# Substitutions in an antibody Fv against a putative pre-16S rRNA nuclease

The starting design is an antibody Fv modelled against a bacterial putative pre-16S rRNA nuclease. None of these binders has been made or assayed, and all structures and binding effects are predictions.

Target: MRILAVDLGKARTGLAVCDEDEVLASPVRAIAERNWDRLADMVAEEAKALSAGRIVVGLPRNMDGSEGESAQNARAFAEHLKTLSVLPVVLWDERGTTITAHGYLNDTDTRGKKRKAVIDAVAATVILQDYLSYRRNRQKNGRLS

Starting design: VH: QVQLQESGPGLVKPSETLSLTCTVSGFSVSNNAWHWVRQAPGKGLEWLGVINHKEYTQYNTPFTSRLTISVDTSKNQFSLKLSSVTAADTAVYYCARLMTEGPHHWGQGTLVTVSS VL: EIVLTQSPDFQSVTPKEKVTITCRASQSVENYLHWYQQKPDQSPKLLIKHANQRMSGIPSRFSGSGSGTDFTLTINSLEAEDAATYYCQQDGHGPLTFGQGTKLEIK

A model of the two together, with the target as the first chain:
Amino acid sequence: MRILAVDLGKARTGLAVCDEDEVLASPVRAIAERNWDRLADMVAEEAKALSAGRIVVGLPRNMDGSEGESAQNARAFAEHLKTLSVLPVVLWDERGTTITAHGYLNDTDTRGKKRKAVIDAVAATVILQDYLSYRRNRQKNGRLS
Amino acid sequence: QVQLQESGPGLVKPSETLSLTCTVSGFSVSNNAWHWVRQAPGKGLEWLGVINHKEYTQYNTPFTSRLTISVDTSKNQFSLKLSSVTAADTAVYYCARLMTEGPHHWGQGTLVTVSS
Amino acid sequence: EIVLTQSPDFQSVTPKEKVTITCRASQSVENYLHWYQQKPDQSPKLLIKHANQRMSGIPSRFSGSGSGTDFTLTINSLEAEDAATYYCQQDGHGPLTFGQGTKLEIK
């Protein structure tokens, strides 16, 4: 199925989507929006336009696995997004994602004034790639998939 | 306190349209998703579909050609129409608030019989 | 569509015994599986959300376990009032689906 990933930010939010076979995650865009109610509307519209069957929202846990205010806000956003998109919304641990996104951008030779916006979209791509790897590993190890 | 109440005709003739309304009180239909579920006598629960206040819908696959769900935010209501009914559509129909981290809410259910 | 298959369809049980009801999903629903109780002539009541999170006001004899495709509802020390039909339900993949139900009767 197509899966849309969301890397929430206070000012900018990255989106990524995968193919129907769940093989390749690709960046969609970054959204500059500080109002998370408006952001949830925009994400729901993207999910519909992309024919997504599921949305994955990054969950910013502390490194010890505890949840702070940012994680609580991500949970509230995900609940609201379920209502707006009428789709399943999954929370996914994003510890360390930003470091990986910077490494990816250096390898792909991305430069210039849009590096921050591209970083946000690539971070969503890394979240989605991690989620897809988790799903593949459960399919290999599980009886059903 | 949140309450959902189904209303509509209890008897519908074959080939006609079954029409039900759910009235929501204690909670706004805005910023929520609202579900229809049915249960044929002696059978299990069957999800029919969902609508939100922006009229985004999903319908269960067997019903996509016959089912319409609508919302009226000014009346705090949402509605179901099922066309071309047969005896197989005889069931208790529930309106519900599902797919939420909080409590789920169900109407009392209303029996609709499809018979000549 | 995700098919949820419950087992058993029906069970007649003695009070104070342990009861186990299983739910198998055709594909992984992760932990987005919920358990409902429905008594005769009543609306369904949510017992457990997200596989193992008991709802407020639900007796501690009810517990849920599992993830992915295999889930279990357990009733430790069954009470007479637990005679009902039990449904699993998933919302991890659209469209939303229910299991076929498990009817428990008390001897």
């Amino acid at each position: 199925m197509r899966i849309l990933a969301v890397d929430l930010g206070k000012a900018r939010t990255g989106l990524a989507v995968c193919d129907e076979d769940e093989v390749l995650a690709s960046p969609v865009r970054a959204i500059a929006e500080r109002n998370w109610d408006r952001l949830a509307d925009m994400v729901a519209e993207e999910a519909k336009a992309l024919s997504a069957g599921r949305i994955v929202v990054g969950l910013p846990r502390n490194m010890d696995g505890s949840e702070g205010e940012s994680a609580q806000n991500a949970r509230a956003f995900a609940e609201h997004l379920k209502t707006l998109s009428v789709l399943p919304v999954v929370l996914w641990d994003e510890r360390g994602t930003t470091i990986t996104a910077h490494g990816y951008l250096n390898d792909t030779d991305t430069r210039g004034k849009k590096r921050k916006a591209v970083i946000d979209a690539v971070a969503a791509t890394v979240i989605l790639q991690d989620y897809l790897s988790y799903r593949r590993n459960r399919q290999k190890n599980g009886r059903l998939s | 306190q949140v309450q959902l109440q189904e209303s509509g005709p209890g008897l519908v003739k074959p080939s006609e349209t079954l029409s039900l309304t759910c009235t929501v009180s204690g909670f706004s239909v805005s910023n929520n998703a609202w579900h229809w579920v049915r249960q044929a006598p002696g059978k299990g629960l069957e999800w029919l579909g969902v609508i939100n206040h922006k009229e985004y819908t999903q319908y269960n696959t067997p019903f996509t050609s016959r089912l319409t769900i609508s919302v009226d935010t000014s009346k705090n209501q949402f509605s179901l129409k099922l066309s071309s009914v047969t005896a197989a559509d005889t069931a208790v129909y529930y309106c519900a608030r599902l797919m939420t981290e909080g409590p789920h809410h169900w109407g009392q259910g209303t029996l609709v019989t499809v018979s000549s | 569509e995700i098919v949820l298959t419950q087992s058993p369809d029906f069970q007649s049980v003695t009070p104070k015994e342990k009861v186990t009801i299983t739910c198998r999903a055709s594909q992984s629903v992760e932990n987005y599986l919920h358990w409902y109780q429905q008594k005769p002539d009543q609306s369904p009541k949510l017992l457990i959300k997200h596989a193992n999170q008991r709802m407020s006001g639900i007796p501690s004899r009810f517990s849920g376990s599992g993830s992915g495709t295999d889930f279990t509802l357990t009733i430790n020390s069954l009470e007479a009032e637990d005679a009902a039909t039990y449904y699993c339900q998933q919302d991890g993949h659209g469209p939303l689906t229910f299991g076929q139900g498990t009817k428990l009767e008390i001897k």

Numbering is sequential along each chain. H: and L: mark the heavy and light chains, and unprefixed residues are the target's.

The heavy chain covers a helix end and the following loop. H:V50, H:N52 and H:Q58 surround V86, H:N52 hydrogen-bonds to the backbone of T83 and L84, and CDR-H3 meets E79. The light chain reaches M1, the strand residues R54 and V90, and Y131 on another helix. Each mutant is compared with the best design so far, called the parent sequence.

## 1. L:G92Q and L:H93Q

In CDR-L3, L:G92 makes a backbone hydrogen bond with R54, and L:H93 rests against M1. With glutamine at both positions, the mutant is predicted to bind worse. Its placement is too uncertain to implicate either substitution.

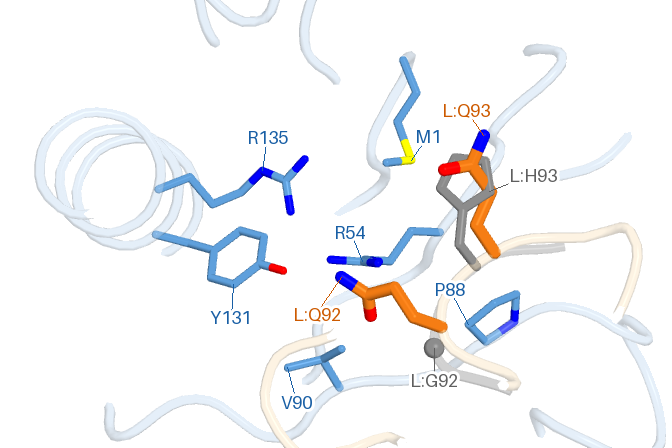
L:G92Q and L:H93Q overlaid on the parent pose near M1 and R54, with old side chains gray, new ones orange and target residues blue. In every panel, a dashed line is a polar contact in that particular model; some don't hold up in repeat predictions, and the text doesn't count them.

## 2. H:Q58R and H:E101L

H:Q58 in CDR-H2 contacts V86, while H:E101 in CDR-H3 lies against the similarly charged E79. The pair of substitutions brings a large predicted loss. No reliable pose emerges, so it is unclear why removing an apparent repulsion fails to help here.

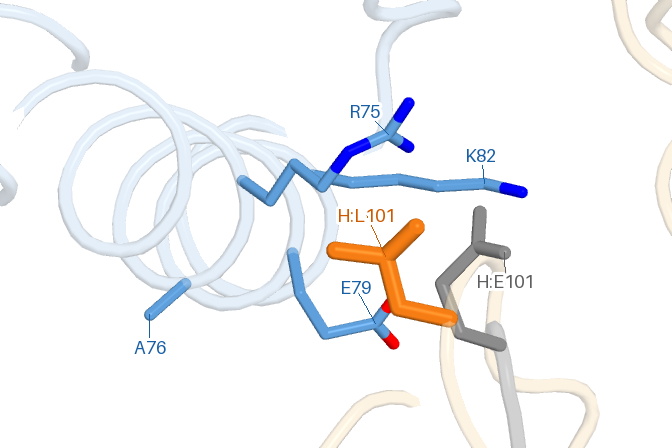
H:E101L beside R75, A76, E79 and K82.

## 3. L:D91V

L:D91 in CDR-L3 only grazes P88. The valine mutant scores far below the parent sequence and cannot be placed with confidence. So slight a contact does not explain the result, though aspartate may support the loop's shape.

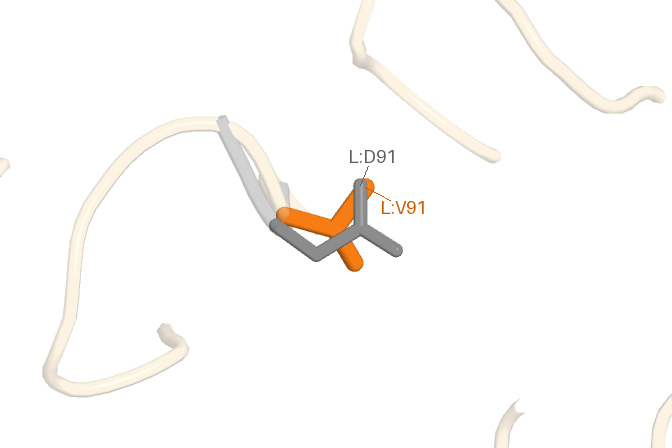
L:D91V overlaid on the parent pose, with no target residue close enough to draw.

## 4. H:N32M and L:D91F

H:N32 in CDR-H1 has marginal contact with T83, as L:D91 does with P88. This mutant is a much poorer predicted binder, with an unresolved pose. That fits a need for aspartate at L:91, although H:N32M may contribute.

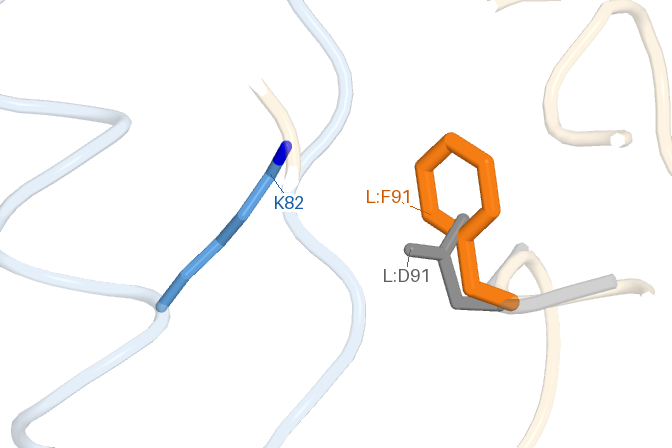
L:D91F overlaid on the parent pose near K82.

## 5. H:T100G and L:H93Q

H:T100 in CDR-H3 hydrogen-bonds to E79, and L:H93 touches M1. The mutant is predicted to bind far better and becomes the parent sequence.

L:Q93 hydrogen-bonds to R54, while H:G100 only brushes E79 and T83. H:E101 now contacts A76 and escapes the nearby charge of E79, which bonds to L:H50. Glycine may let the loop relax, and glutamine's amide suits arginine, but their contributions cannot be separated.

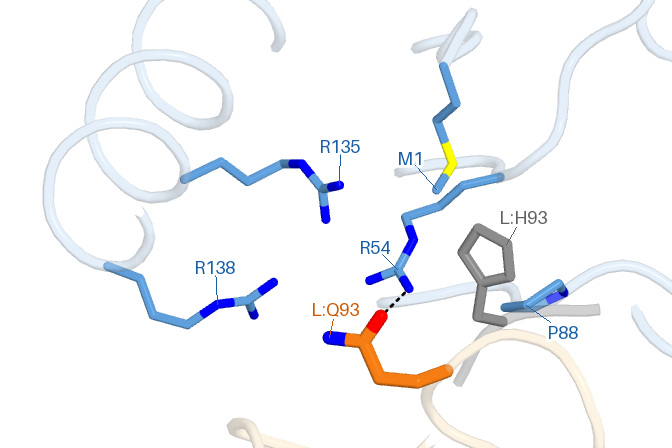
L:H93Q with M1, R54 and R135.

## 6. H:I51L

H:I51 in CDR-H2 scarcely reaches V86. Leucine causes a large predicted loss. It makes no lasting target contact, and H:N32 loses its packing against T83. Isoleucine's branching near the backbone may help position the neighbouring loops.

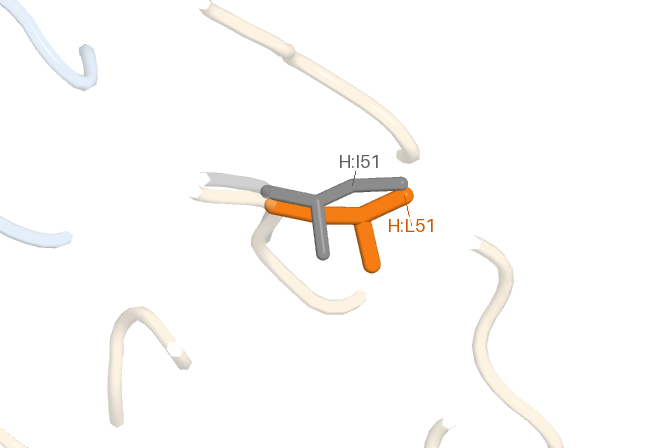
H:I51L, with no target residue within drawing distance.

## 7. H:N32D and L:Q93E

In the parent sequence, H:N32 lies against T83 and L:Q93 hydrogen-bonds to R54. Converting both amides to acids leaves predicted binding about the same, and neither is kept.

L:E93 forms salt bridges with R54 and R135, but H:D32 hardly touches T83, and the L:E30–V90 and L:H50–E79 contacts disappear. These changes may cancel.

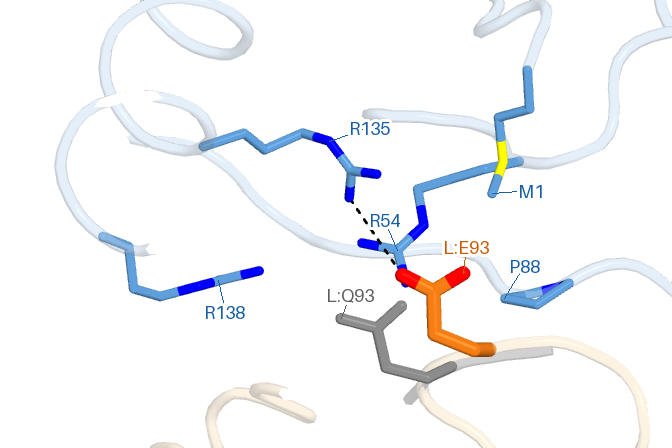
L:Q93E near R54, R135 and R138.

## 8. H:Y56Q

The ring of H:Y56 in CDR-H2 lies across K48, S85 and V86. With glutamine there, the Fv is predicted to bind much more weakly and has no dependable pose. This parent probably relies on the ring's broad packing surface.

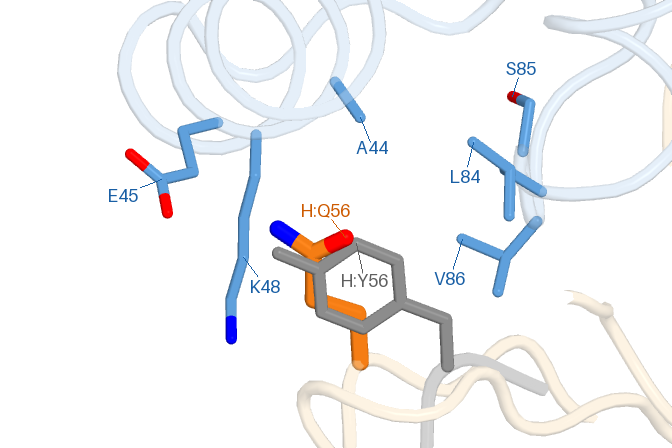
H:Y56Q with K48, S85 and V86.

## 9. L:G92L

L:G92 engages R54 through a backbone hydrogen bond alone. The leucine mutant scores above the parent sequence and replaces it.

Leucine keeps that bond and leans against R54, plausibly covering the arginine's nonpolar stem. Elsewhere, L:E30 trades V90 for a bond to Y131 and contact with Y134, a salt bridge from L:K49 replaces the L:H50 bond to E79, and L:Y32 leaves K82.

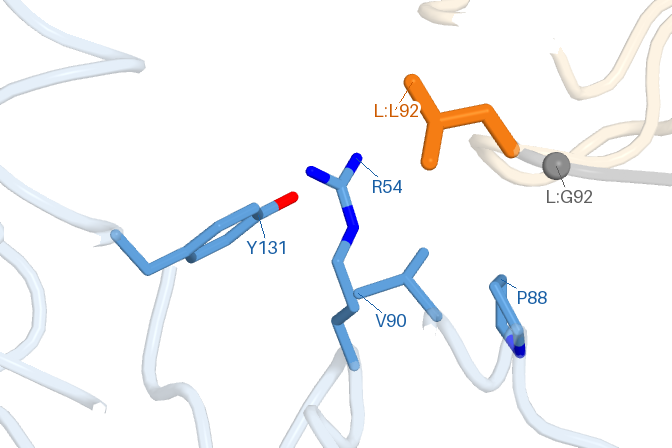
L:G92L among R54, P88, V90 and Y131.

## 10. L:H50N and L:L92E

L:H50 in CDR-L2 now only skims E79 and K82, while L:L92 lies along R54. Substituting both gives a poorer predicted binder.

L:E92 retains the backbone bond and forms salt bridges with R54 and R138, but L:N50 has no stable contact and L:E30 loses its bond to Y131. The charge pairs may not repay the cost of stripping water from glutamate, though L:H50N could also be responsible.

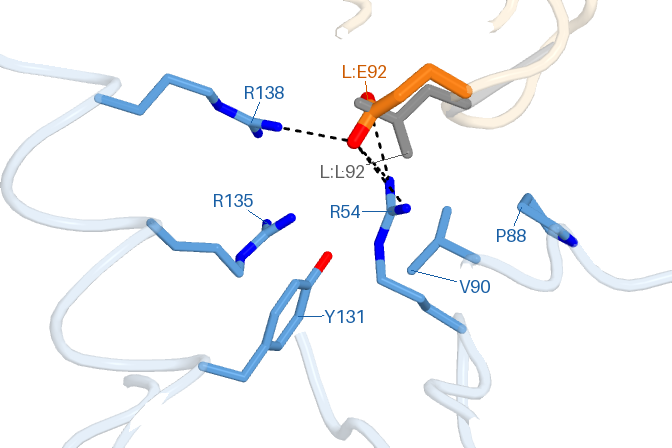
L:L92E near R54, Y131 and R138.

## 11. H:Y56W and L:L92Y

H:Y56 covers K48, S85 and V86, and L:L92 contacts R54. With larger aromatics at both sites, the mutant is predicted to bind worse.

H:W56 extends to A44, E45 and L84 but gives up V86. L:Y92 keeps R54, adding contact with V90 and a hydrogen bond to Y131, while H:N32 comes away from T83. The added bulk may disturb the fit despite reaching more residues.

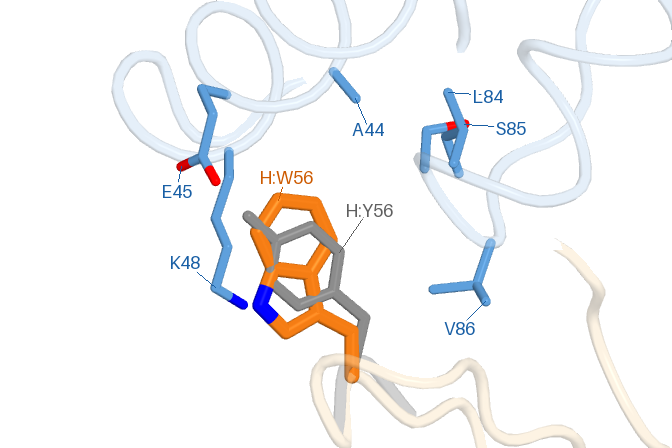
H:Y56W with A44, E45, K48 and V86.

## 12. H:N32D and L:G94L

H:N32 rests against T83, and L:G94 in CDR-L3 just reaches P88. The result is a predicted gain, and both substitutions are carried forward.

H:D32 hydrogen-bonds to T83, and L:L94 settles against P88. H:M99 shifts from K82 to L87, and H:E101 gains a backbone bond to E79 while nearing its charge again. The H:A33–T83 and H:K54–E45 contacts are lost. Nonpolar packing against proline is a plausible benefit, but neither substitution is tested alone.

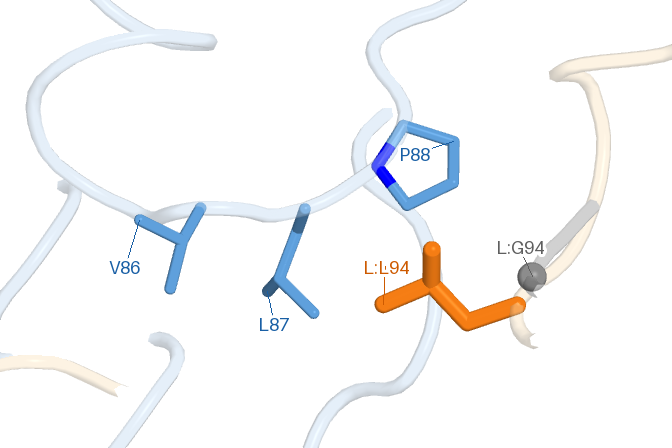
L:G94L beside V86, L87 and P88.

## 13. H:M99Y

H:M99 in CDR-H3 touches L87. The tyrosine mutant scores about level with the parent sequence, which is retained.

H:Y99 lies against K82 and T83, L:D91 pairs with K82, and the H:A33 and H:K54 contacts return. Losing the H:D32–T83 and H:E101–E79 hydrogen bonds may offset these additions.

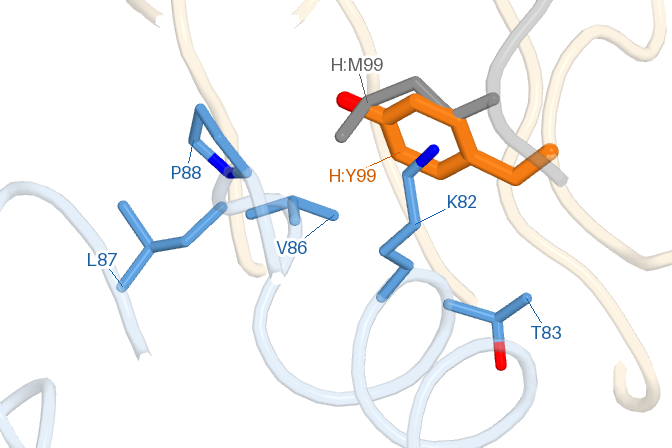
H:M99Y with K82, T83 and L87.

## 14. H:M99P and H:G100T

H:M99 contacts L87, and H:G100 sits at the fringe of E79 and K82. Predicted binding is essentially unchanged, so the parent sequence stands.

H:P99 makes little contact, but H:T100 hydrogen-bonds to E79 and K82, and L:D91 pairs with K82. Lost packing and the approach of H:D32 to the like-charged E79 may balance this. Glycine thus appears dispensable at H:100 in this setting.

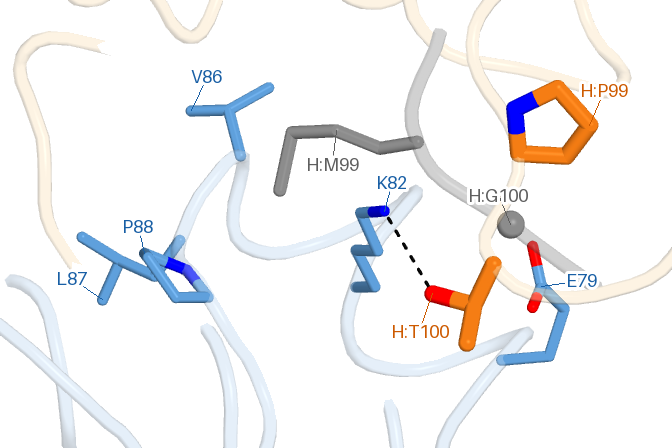
H:M99P and H:G100T near E79, K82 and L87.

## 15. H:Y56Q and L:S28E

H:Y56 now spans A44, K48, S85 and V86, and L:S28 in CDR-L1 has a backbone hydrogen bond with R135. The mutant is predicted to bind about as well as the parent sequence and is not adopted.

H:Q56 hydrogen-bonds to K48. L:E28 keeps the backbone bond, lies against R135 and R138, and forms a salt bridge with R138, while the H:M99–L87 contact and L:Q93–R54 bond are lost. L:E28 may compensate for the missing ring, or this parent may tolerate H:Y56Q better than that of mutant 8.

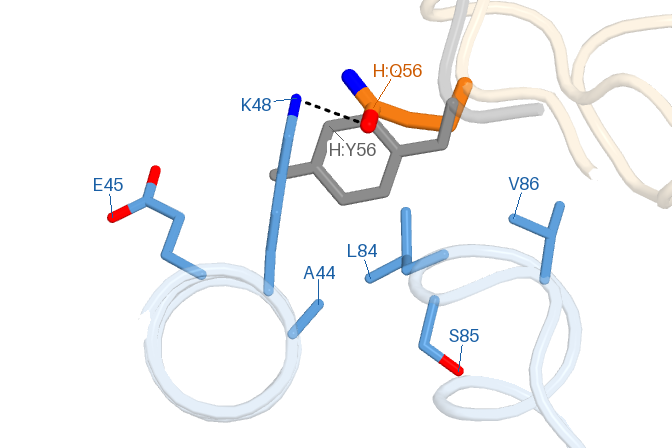
H:Y56Q beside A44, K48, S85 and V86.

## 16. L:Q93Y and L:L94W

L:Q93 touches M1 and bonds to R54, while L:L94 rests against P88. The aromatic pair scores far below the parent sequence.

L:Y93 keeps only M1. L:W94 spreads over V86, L87 and P88 and bonds to the V86 backbone, but the H:D32–T83, H:Y56–A44 and H:M99–L87 interactions vanish. The large rings may push the heavy chain out of position.

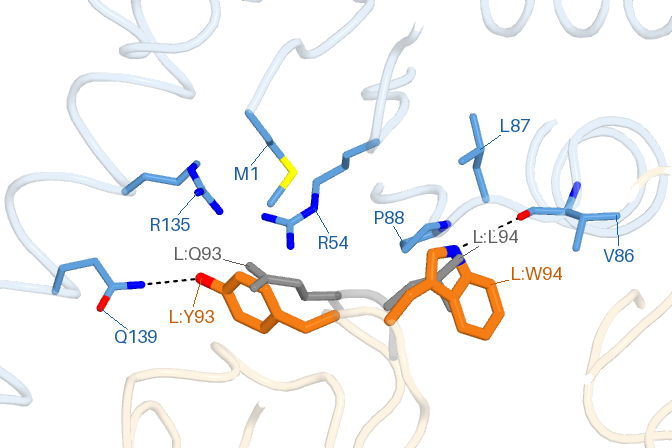
L:Q93Y and L:L94W with M1, R54, V86 and P88.

## 17. L:E30W and L:Q93S

L:E30 in CDR-L1 lies against Y131 and Y134, hydrogen-bonds to Y131 and forms a salt bridge with R135. L:Q93 contacts M1 and R54. Replacing both produces a large predicted loss.

L:W30 contacts V90, W92, Y131 and Y134 and bonds to Y134, but has no charge to pair with R135. L:S93 keeps the R54 bond without reaching M1. The L:S28–R135, H:D32–T83 and H:Y56–A44 interactions also go. Releasing R135 is a plausible cause, though either substitution may contribute.

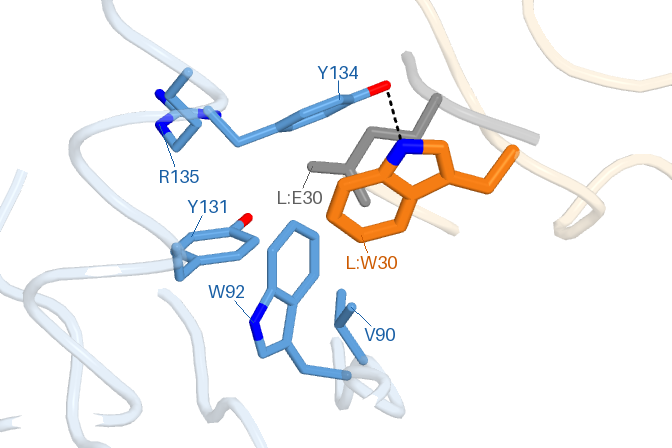
L:E30W among V90, W92, Y131, Y134 and R135.

## The final design and what the predictions favor

Mutant 12 is the best design overall and is predicted to bind far more tightly than the start. It carries H:N32D, H:T100G, L:G92L, L:H93Q and L:G94L, and its interface is modelled with confidence.

Final design: VH: QVQLQESGPGLVKPSETLSLTCTVSGFSVSNDAWHWVRQAPGKGLEWLGVINHKEYTQYNTPFTSRLTISVDTSKNQFSLKLSSVTAADTAVYYCARLMGEGPHHWGQGTLVTVSS VL: EIVLTQSPDFQSVTPKEKVTITCRASQSVENYLHWYQQKPDQSPKLLIKHANQRMSGIPSRFSGSGSGTDFTLTINSLEAEDAATYYCQQDLQLPLTFGQGTKLEIK

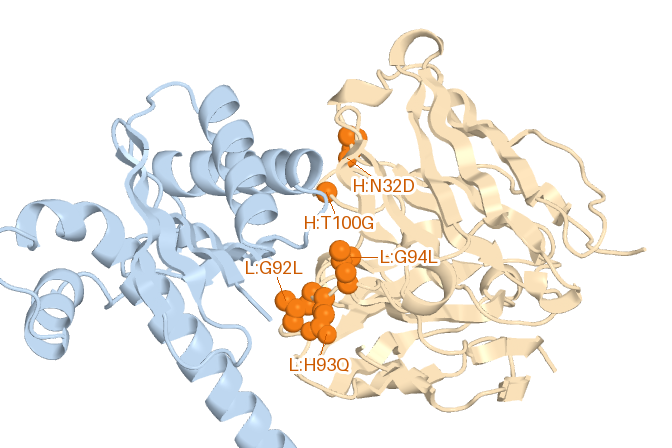
The final complex, with the target pale blue, the binder pale orange and side chains that differ from the start as orange spheres.

On the heavy chain, the predictions favor a close fit around the target's T83–V86 segment. H:V50, H:Q58 and the ring of H:Y56 supply packing, while the small polar H:D32 and H:N52 supply hydrogen bonds, and H:K54 pairs with D41. H:99 and H:100 are more permissive in the final background.

On the light chain, they favor medium-sized nonpolar side chains at L:92 against R54 and at L:94 against P88, a hydrogen-bond acceptor at L:93 for R54, and an acid at L:30 facing Y131 and R135. Of the retained substitutions, only L:G92L shows its predicted gain in isolation.

The predictions argue against replacing H:I51 or L:D91, despite their slight target contact, and against removing the H:Y56 ring alone. Mutants with bulky aromatics at L:30 or L:91 through L:94 all score below their parents, although each carries another substitution. Those adding acids near R54, R135 and R138 form salt bridges without a predicted gain, so a new contact is best judged together with the contacts it displaces.